Reading a minibinder interface on a Bacteroides protein

The target is a DUF3876 domain-containing protein from Bacteroides, and the sequence used may be just one domain of it. The site is a surface of beta strands and their adjoining loops, mixing hydrophobic, polar and charged side chains.

Target: MKANRRFPVRNICGSWKSNLHSPPVQVFHDGRNFCLAIIYHPDTVIVNKIQQTGRGVSVDLFGEILLGYDEEKDILYLSTEGEYVRTDEL

Starting binder, a helical minibinder of 91 residues: MSSELKSLAESYLESNSKNEVEAMYEVLLYFLDKLEEGLEEGDEEKFEFHFSKIMMGFQAMEENGWEELYRKLERKGFFERLEELEEIFNQ

Predicted complex (target, then binder):
């Protein structure tokens, strides 16, 4: 794992699909904050603000999820969900 | 921001006014549905993945003291359904 825990959050905006069985995620700016949405299905989407602290980039979605980003491979890592690749389709 | 992303942001603002118990119940139910799908498909990796997610959700429930969530899971038959699926998987 060569994911960096400190990175510009703007670089991970977009849609992400799991390499495993995790639900897809979207990262976006809502005009005020960067947000991460986990899309379990159209009727169950859980979203919260992405936080940048001394521990790195995280989001609180029923517990702290730490974010990592491998800029060279364009792989997003969520501590509870595993690896994601960028996708044009969700 | 695409119109889909804007729609998701607006939905998020509404869902943040929802009871945390209701949101977590829906997430756990999603995991249970996926667990059952794994079993029906014969996909052990899918089953084990979602079983571990349910166990993590139970740990979060215990750590946050969400007694109302526990009672809802019990009332809705969640634990009974989980036990049944686990029995089938281990046969």
């Amino acid at each position: 794992m060569k994911a960096n825990r400190r990175f510009p959050v703007r670089n991970i905006c977009g849609s992400w699909k799991s390499n495993l069985h995790s639900p897809p995620v979207q990262v976006f700016h809502d005009g005020r904050n960067f947000c991460l949405a986990i899309i379990y299905h159209p009727d169950t989407v859980i979203v919260n603000k992405i936080q940048q602290t001394g521990r790195g980039v995280s989001v609180d979605l029923f517990g702290e999820i730490l974010l990592g980003y491998d800029e060279e491979k364009d792989i997003l890592y969520l501590s509870t969900e595993g690896e994601y690749v960028r996708t044009d389709e969700l | 921001m695409s119109s889909e992303l804007k729609s998701l942001a607006e939905s998020y603002l509404e869902s943040n006014s929802k009871n945390e118990v209701e949101a977590m119940y829906e997430v756990l139910l999603y995991f249970l549905d996926k667990l059952e799908e794994g079993l029906e498909e014969g996909d052990e990796e899918k089953f084990e993945f979602h079983f571990s997610k349910i166990m993590m959700g139970f740990q979060a429930m215990e750590e946050n003291g969400w007694e109302e969530l526990y009672r809802k899971l019990e009332r809705k038959g969640f634990f009974e359904r989980l036990e049944e699926l686990e029995e089938i998987f281990n046969q």

Every structure and binding effect here comes from computation, not from experiment. Each design is built on the baseline, the best design so far, and compared with it. Residues belong to the binder unless marked as the target's. The first baseline has no reliably modelled position on the target.

What follows from two edits in helix 2, E to Y at position 20 and V to Q at position 27? The design is predicted to bind worse, and the baseline stays. Neither version docks convincingly, so no contacts can explain the difference.

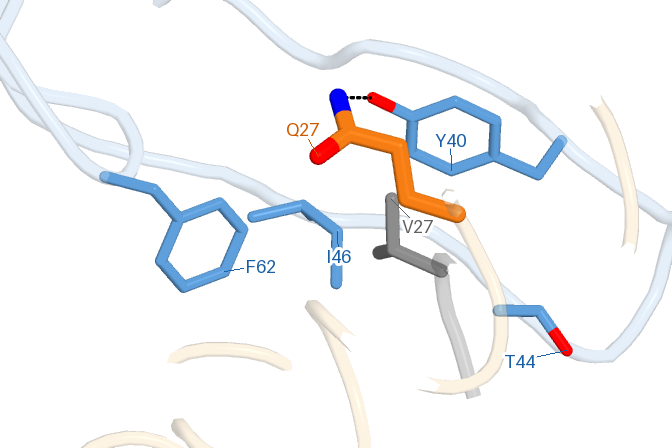
V to Q at position 27 near target Y40, I46 and F62, with the old side chain gray, the new one orange and target residues blue. Each close-up shows one of several predicted models, with close polar atoms joined by dashes; the text goes by what most predictions agree on, which may be fewer bonds.

How do the loops respond to D to S at position 43 and W to Y at position 66? Predicted binding is essentially unchanged. Removing a charge and shrinking an aromatic ring leave the binder's placement uncertain, and neither edit is kept.

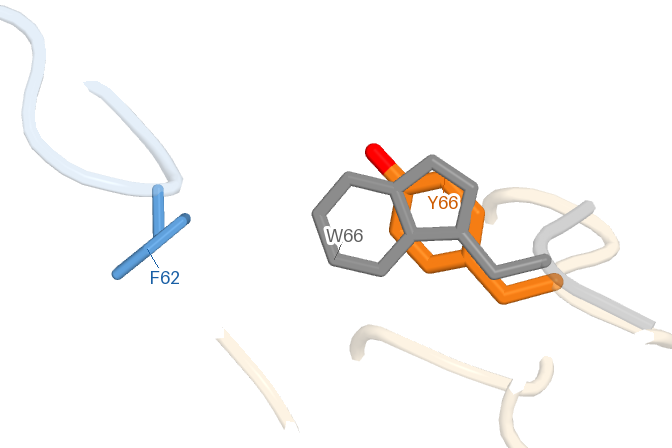
W to Y at position 66 near target F62.

What about S to L at position 3, in the opening loop, with A to Q at position 23, in helix 2? The pair is predicted to be helpful and becomes the baseline. The binder now has a credible pose, in which Q23 rests against target I46 and F62, while L3 finds no consistent partner. Glutamine's longer side chain may reach a hydrophobic patch that alanine cannot, although the edits are not tested apart.

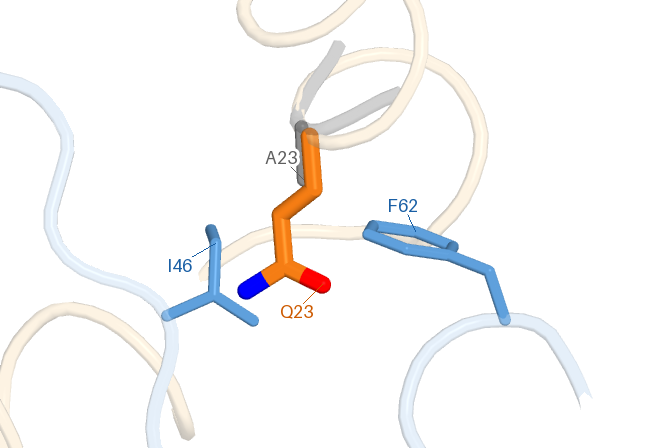
A to Q at position 23 near target I46 and F62.

What happens with Y to P at position 12, in helix 1, and K to L at position 53, in helix 3? The design is predicted to bind far worse and is dropped. Y12 lies against target C35 and V47 in the baseline, and K53 forms a hydrogen bond to the backbone of target T80 and a salt bridge with target E81. After the edits, no reliable pose remains. Proline tends to disrupt helices and leucine can make neither polar bond, so either could be responsible.

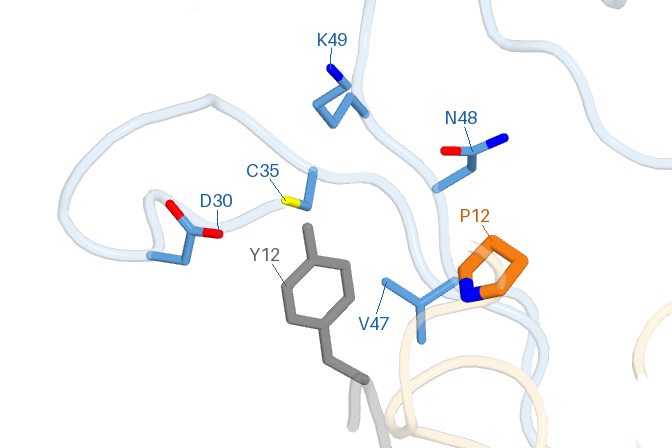
Y to P at position 12, overlaid on the earlier pose, near target C35, V47 and K49.

What comes of S to F at position 11, in helix 1, and F to Y at position 31, in helix 2? The edits are predicted to be harmless but bring no gain, so the baseline stands. Despite the added bulk, both positions keep their partners: target V45 for position 11 and target Y40 for position 31.

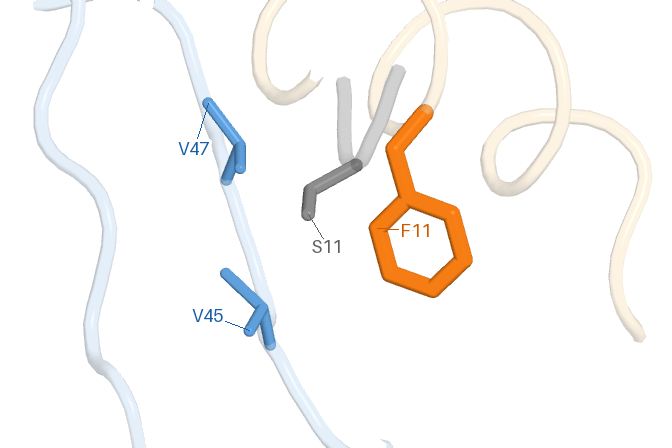
S to F at position 11 near target V45 and V47.

How does E to K at position 20 fare alongside G to I at position 57, in helix 3? Predicted binding stays about level, and neither is kept. Lysine only grazes target F62, as glutamate does, and position 57 stays out of steady contact. H50 gains a hydrogen bond to the backbone of target H21, while Y12 leaves target C35 and S15 loses its bond to the backbone of target V47. These changes may cancel.

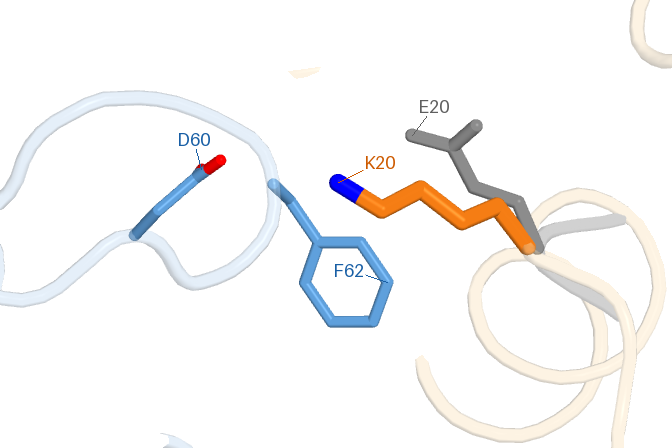
E to K at position 20 near target D60 and F62.

What if S to F at position 11 is paired with E to D at position 26, in helix 2? The design performs much like the baseline in silico and is set aside. Position 11 still meets target V45, and the shorter acid brushes target T44 just as the longer one does. S15 settles against target V47 without evident benefit.

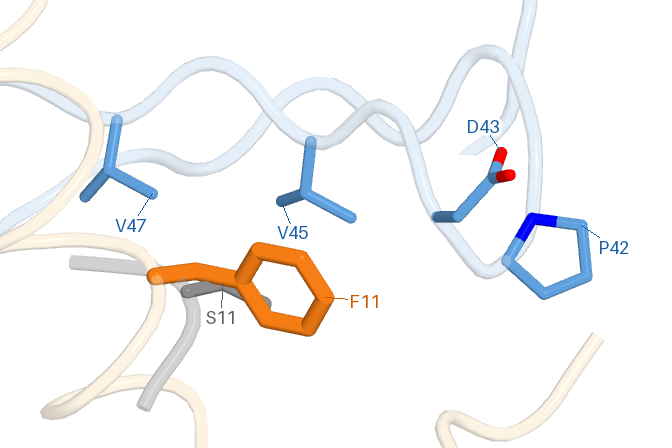
S to F at position 11 near target D43, V45 and V47.

What is the effect of Y to A at position 12 with F to Y at position 31? The modelled interaction gets stronger, and both edits carry forward. The binder shifts, and position 12 trades target C35 and V47 for target V45, while Y31 stays on target Y40. A9 takes over target F28 from L8, which also leaves target Q26, and S11 leaves target V45. A small residue at 12 may let helix 1 sit more comfortably on the strands, especially as Y31 brought no gain in its earlier pairing.

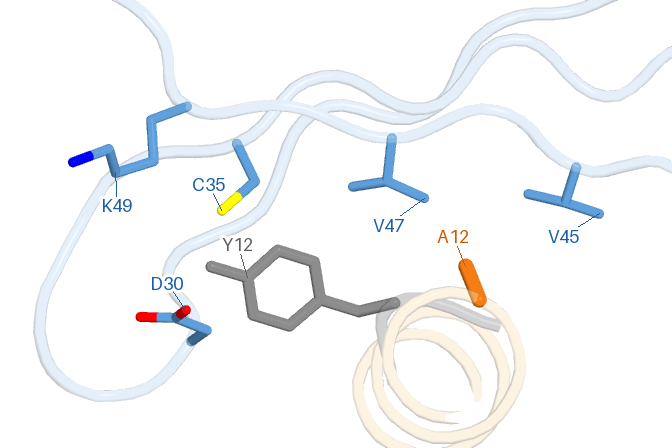
Y to A at position 12 near target C35, V45 and V47.

What do Y to D at position 30, in helix 2, and F to I at position 49, in helix 3, do together? Predicted binding is sharply reduced, and the baseline holds. There, Y30 lies on target Y40, and F49 covers target L20, H21 and S22. Without these rings the model cannot place the binder reliably. Broad aromatic faces probably suit these surfaces better than a short acid or a branched chain, but the blame cannot be divided.

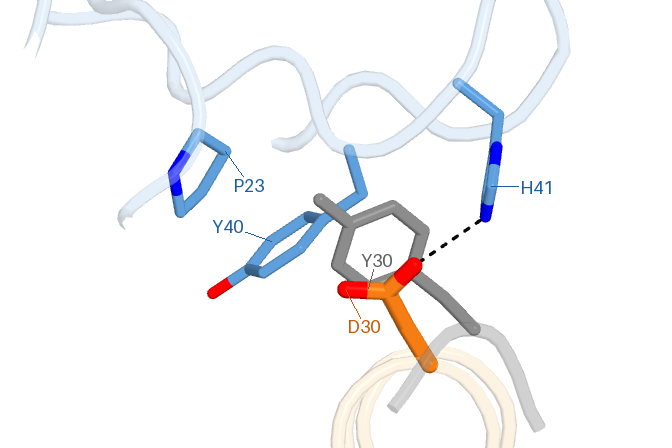
Y to D at position 30 near target P23, Y40 and H41.

How about N to E at position 16, in helix 1, with E to K at position 20? This design outperforms the baseline in silico and replaces it. Position 16, previously without a steady partner, now lightly touches the oppositely charged target K49. Position 20 goes from grazing target F62 to packing against it and hydrogen bonding to the backbone of target D60. The pose shifts too: S2 makes a backbone hydrogen bond with target L90, L3 reaches target V45, and L8 replaces A9 on target F28. Lysine suits this spot with its greasy stem and bond-donating tip, but its earlier neutral showing suggests that context matters.

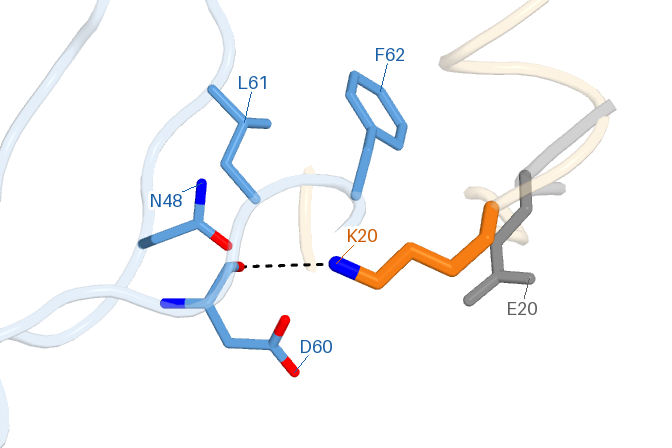
E to K at position 20 near target D60, L61 and F62.

What results from M to N at position 1 and K to Q at position 53? The modelled interaction gets weaker, so both are discarded. M1 touches target P42 and L90 and bonds through its backbone to target Q26, whereas N1 holds nothing steadily. S2 and L3 also let go of target L90 and V45, respectively. Q53 hydrogen bonds to target E81 but lacks the salt bridge and the bond to target T80. A looser chain end and the missing charge are both plausible causes.

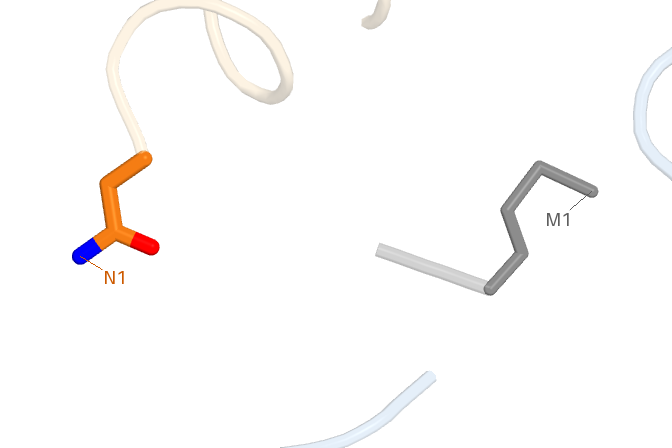
M to N at position 1, with the old binder overlaid on the new pose and no target residue close enough to draw.

And K to Q at position 53 combined with S to F at position 11? This design underperforms in silico and is not kept. Q53 retains the bond to target T80 but loses the salt bridge, while F11 adds target D43 to its contact with target V45. Elsewhere, Y30 gains target P23, and Y31 and H50 hydrogen bond to target E81 and H21, respectively. However, S2 leaves target L90, L3 leaves target V45, and K20 slips off target F62. Every design replacing K53 fares worse in the predictions, which suggests that its charge matters.

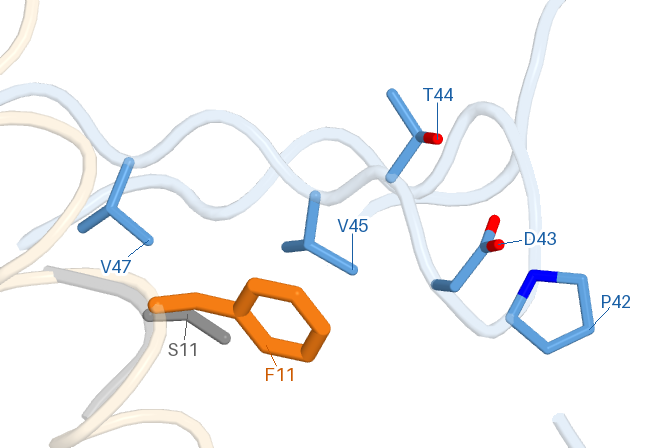
S to F at position 11 near target D43, T44 and V45.

What changes with L to F at position 3 and K to A at position 46, in helix 3? Predicted binding is about the same, and the baseline remains. F3 gives up leucine's packing on target I39 and V45 and its backbone bond to target Q26, and S2 loses target L90. A46 only skims target H21, where lysine packs. These contacts appear dispensable here.

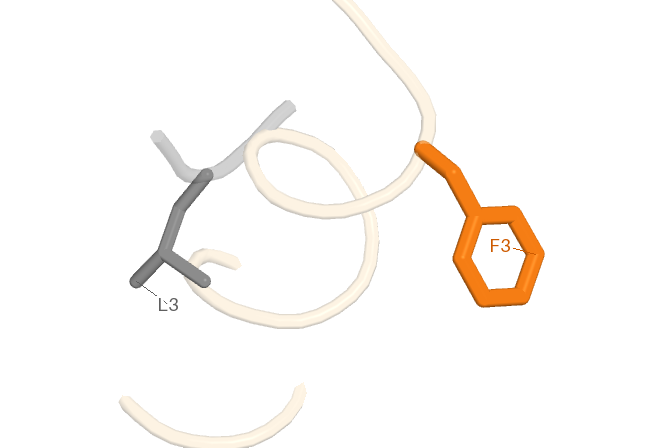
L to F at position 3, with the old binder overlaid on the new pose and no target residue close enough to draw.

Where do E to S at position 4, in the opening loop, and F to Y at position 78, in helix 5, lead? Predicted binding is improved, and both join the baseline. Neither position touches the target steadily before or after, and S2 loses its backbone bond with target L90. The contacts do not explain this gain.

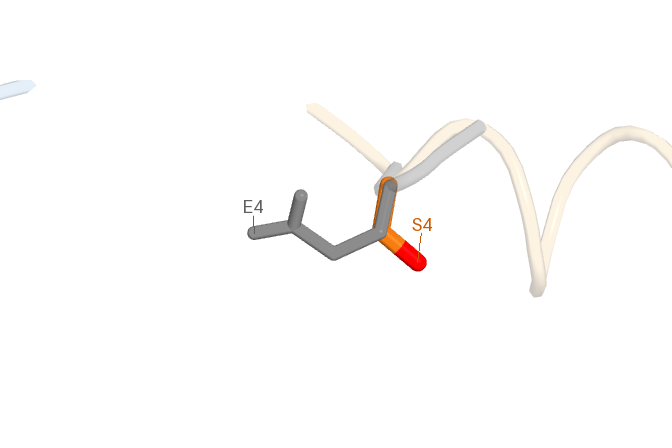
E to S at position 4, with no target residue close enough to draw.

What happens on combining M to Y at position 1, V to Q at position 27 and K to S at position 46? The trio is predicted to be very harmful and is rejected. Position 1 moves from target P42 to target I39 and L90, and S46 stays on target H21. Q27 keeps valine's partners, target Y40 and F62, adding target I46 and a hydrogen bond to target Y40. Extra contacts need not help: burying a polar amide in a hydrophobic patch may cost more than it returns.

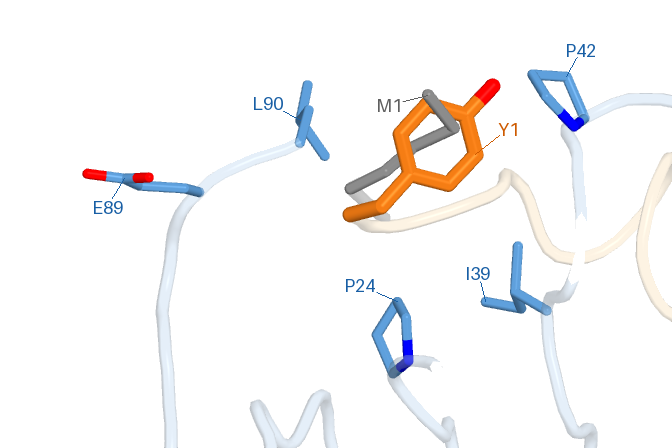
M to Y at position 1 near target I39, P42 and L90.

How does V to M at position 27 do with K to S at position 46? The modelled interaction gets much weaker, leaving the baseline in place. M27 also adds target I46 to valine's partners, while S46 makes only glancing contact with target H21. E26 settles onto target T44, and F49 loses target L20. Methionine is nonpolar, so excess length at 27 could explain both large setbacks better than polarity does. Both designs also carry S46, however, so it remains a suspect.

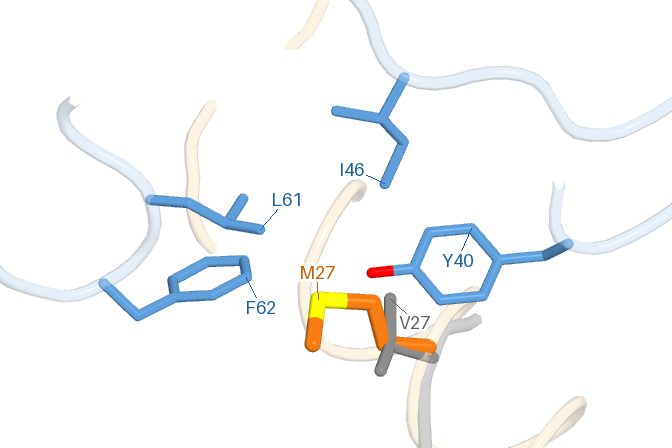
V to M at position 27 near target Y40, I46 and F62.

What about M to F at position 24 and Y to F at position 31, both in helix 2? The design is predicted to bind worse and is not adopted. Position 24 still packs against target F62, and position 31 still just brushes target Y40. K20, though, loses both target F62 and its bond to target D60. A rigid ring at 24 may crowd that lysine, though the lost hydroxyl at 31 could contribute.

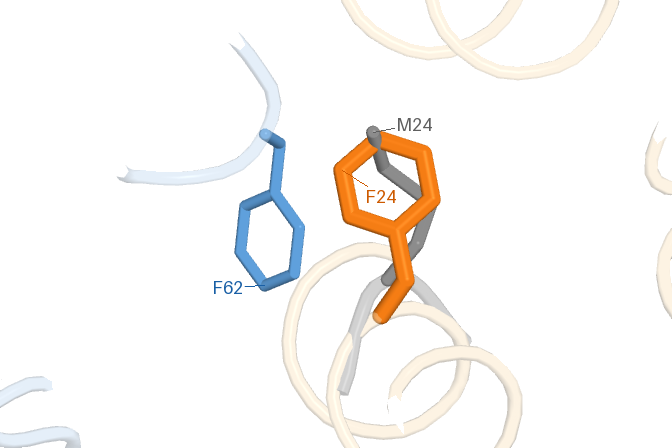
M to F at position 24 near target F62.

What comes of S to F at position 11, E to D at position 26 and E to T at position 74, in helix 4? The combination is predicted to bind better and is kept. F11 extends serine's contact with target V45 to target D43. Position 26 still skims target T44, and position 74 has no steady contact either way. The wider packing may help, but F11 and D26 were neutral on an earlier baseline, so the gain could depend on T74 or on the intervening edits.

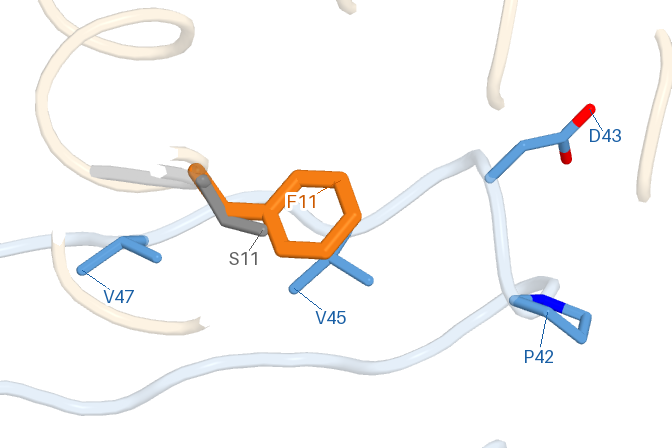
S to F at position 11 near target P42, D43 and V45.

This last design is the best overall. It has a confidently modelled interface and is predicted to bind far better than the start.

Final binder: MSLSLKSLAEFALESESKNKVEQMYDVLLYYLDKLEEGLEEGDEEKFEFHFSKIMMGFQAMEENGWEELYRKLTRKGYFERLEELEEIFNQ

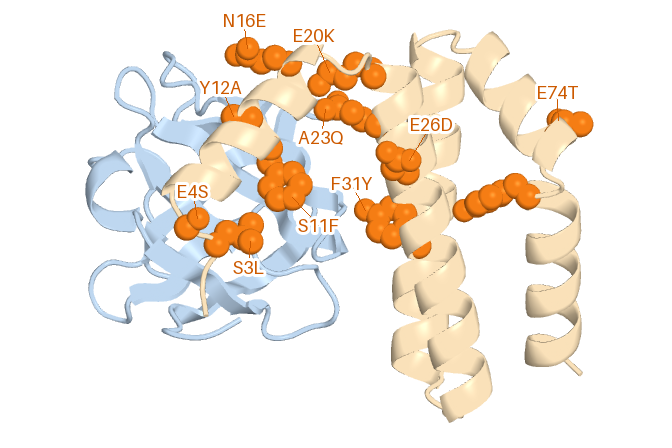
The final complex, with the target pale blue, the binder pale orange and side chains that differ from the start as orange spheres.

The predictions favor a binder that covers this target's exposed hydrophobic side chains and anchors itself with polar bonds, though no edit is tested alone. On helix 1, they favor leucines at 5 and 8 against target F28, room for a ring at 11 over target V45, and a small alanine at 12 beside target V47, whose backbone bonds to S15.

On helix 2, Q23, flexible M24 and compact V27 gather around target F62, joined by W66 from a loop. K20 packs there too, bonding to the backbone of target D60 and L61, and aromatic Y30 covers target Y40 and H41. On helix 3, the predictions favor aromatic F49 against target L20, H21 and S22, flanked by K46 and H50, and positively charged K53 at target T80 and E81.

Designs fare worse in silico when they include proline at 12, a ring at 24, a longer side chain at 27, serine at 46 or a neutral residue at 53, or when they lose the rings at 30 and 49 together. The predictions favor avoiding these changes, even where they seem to add contacts.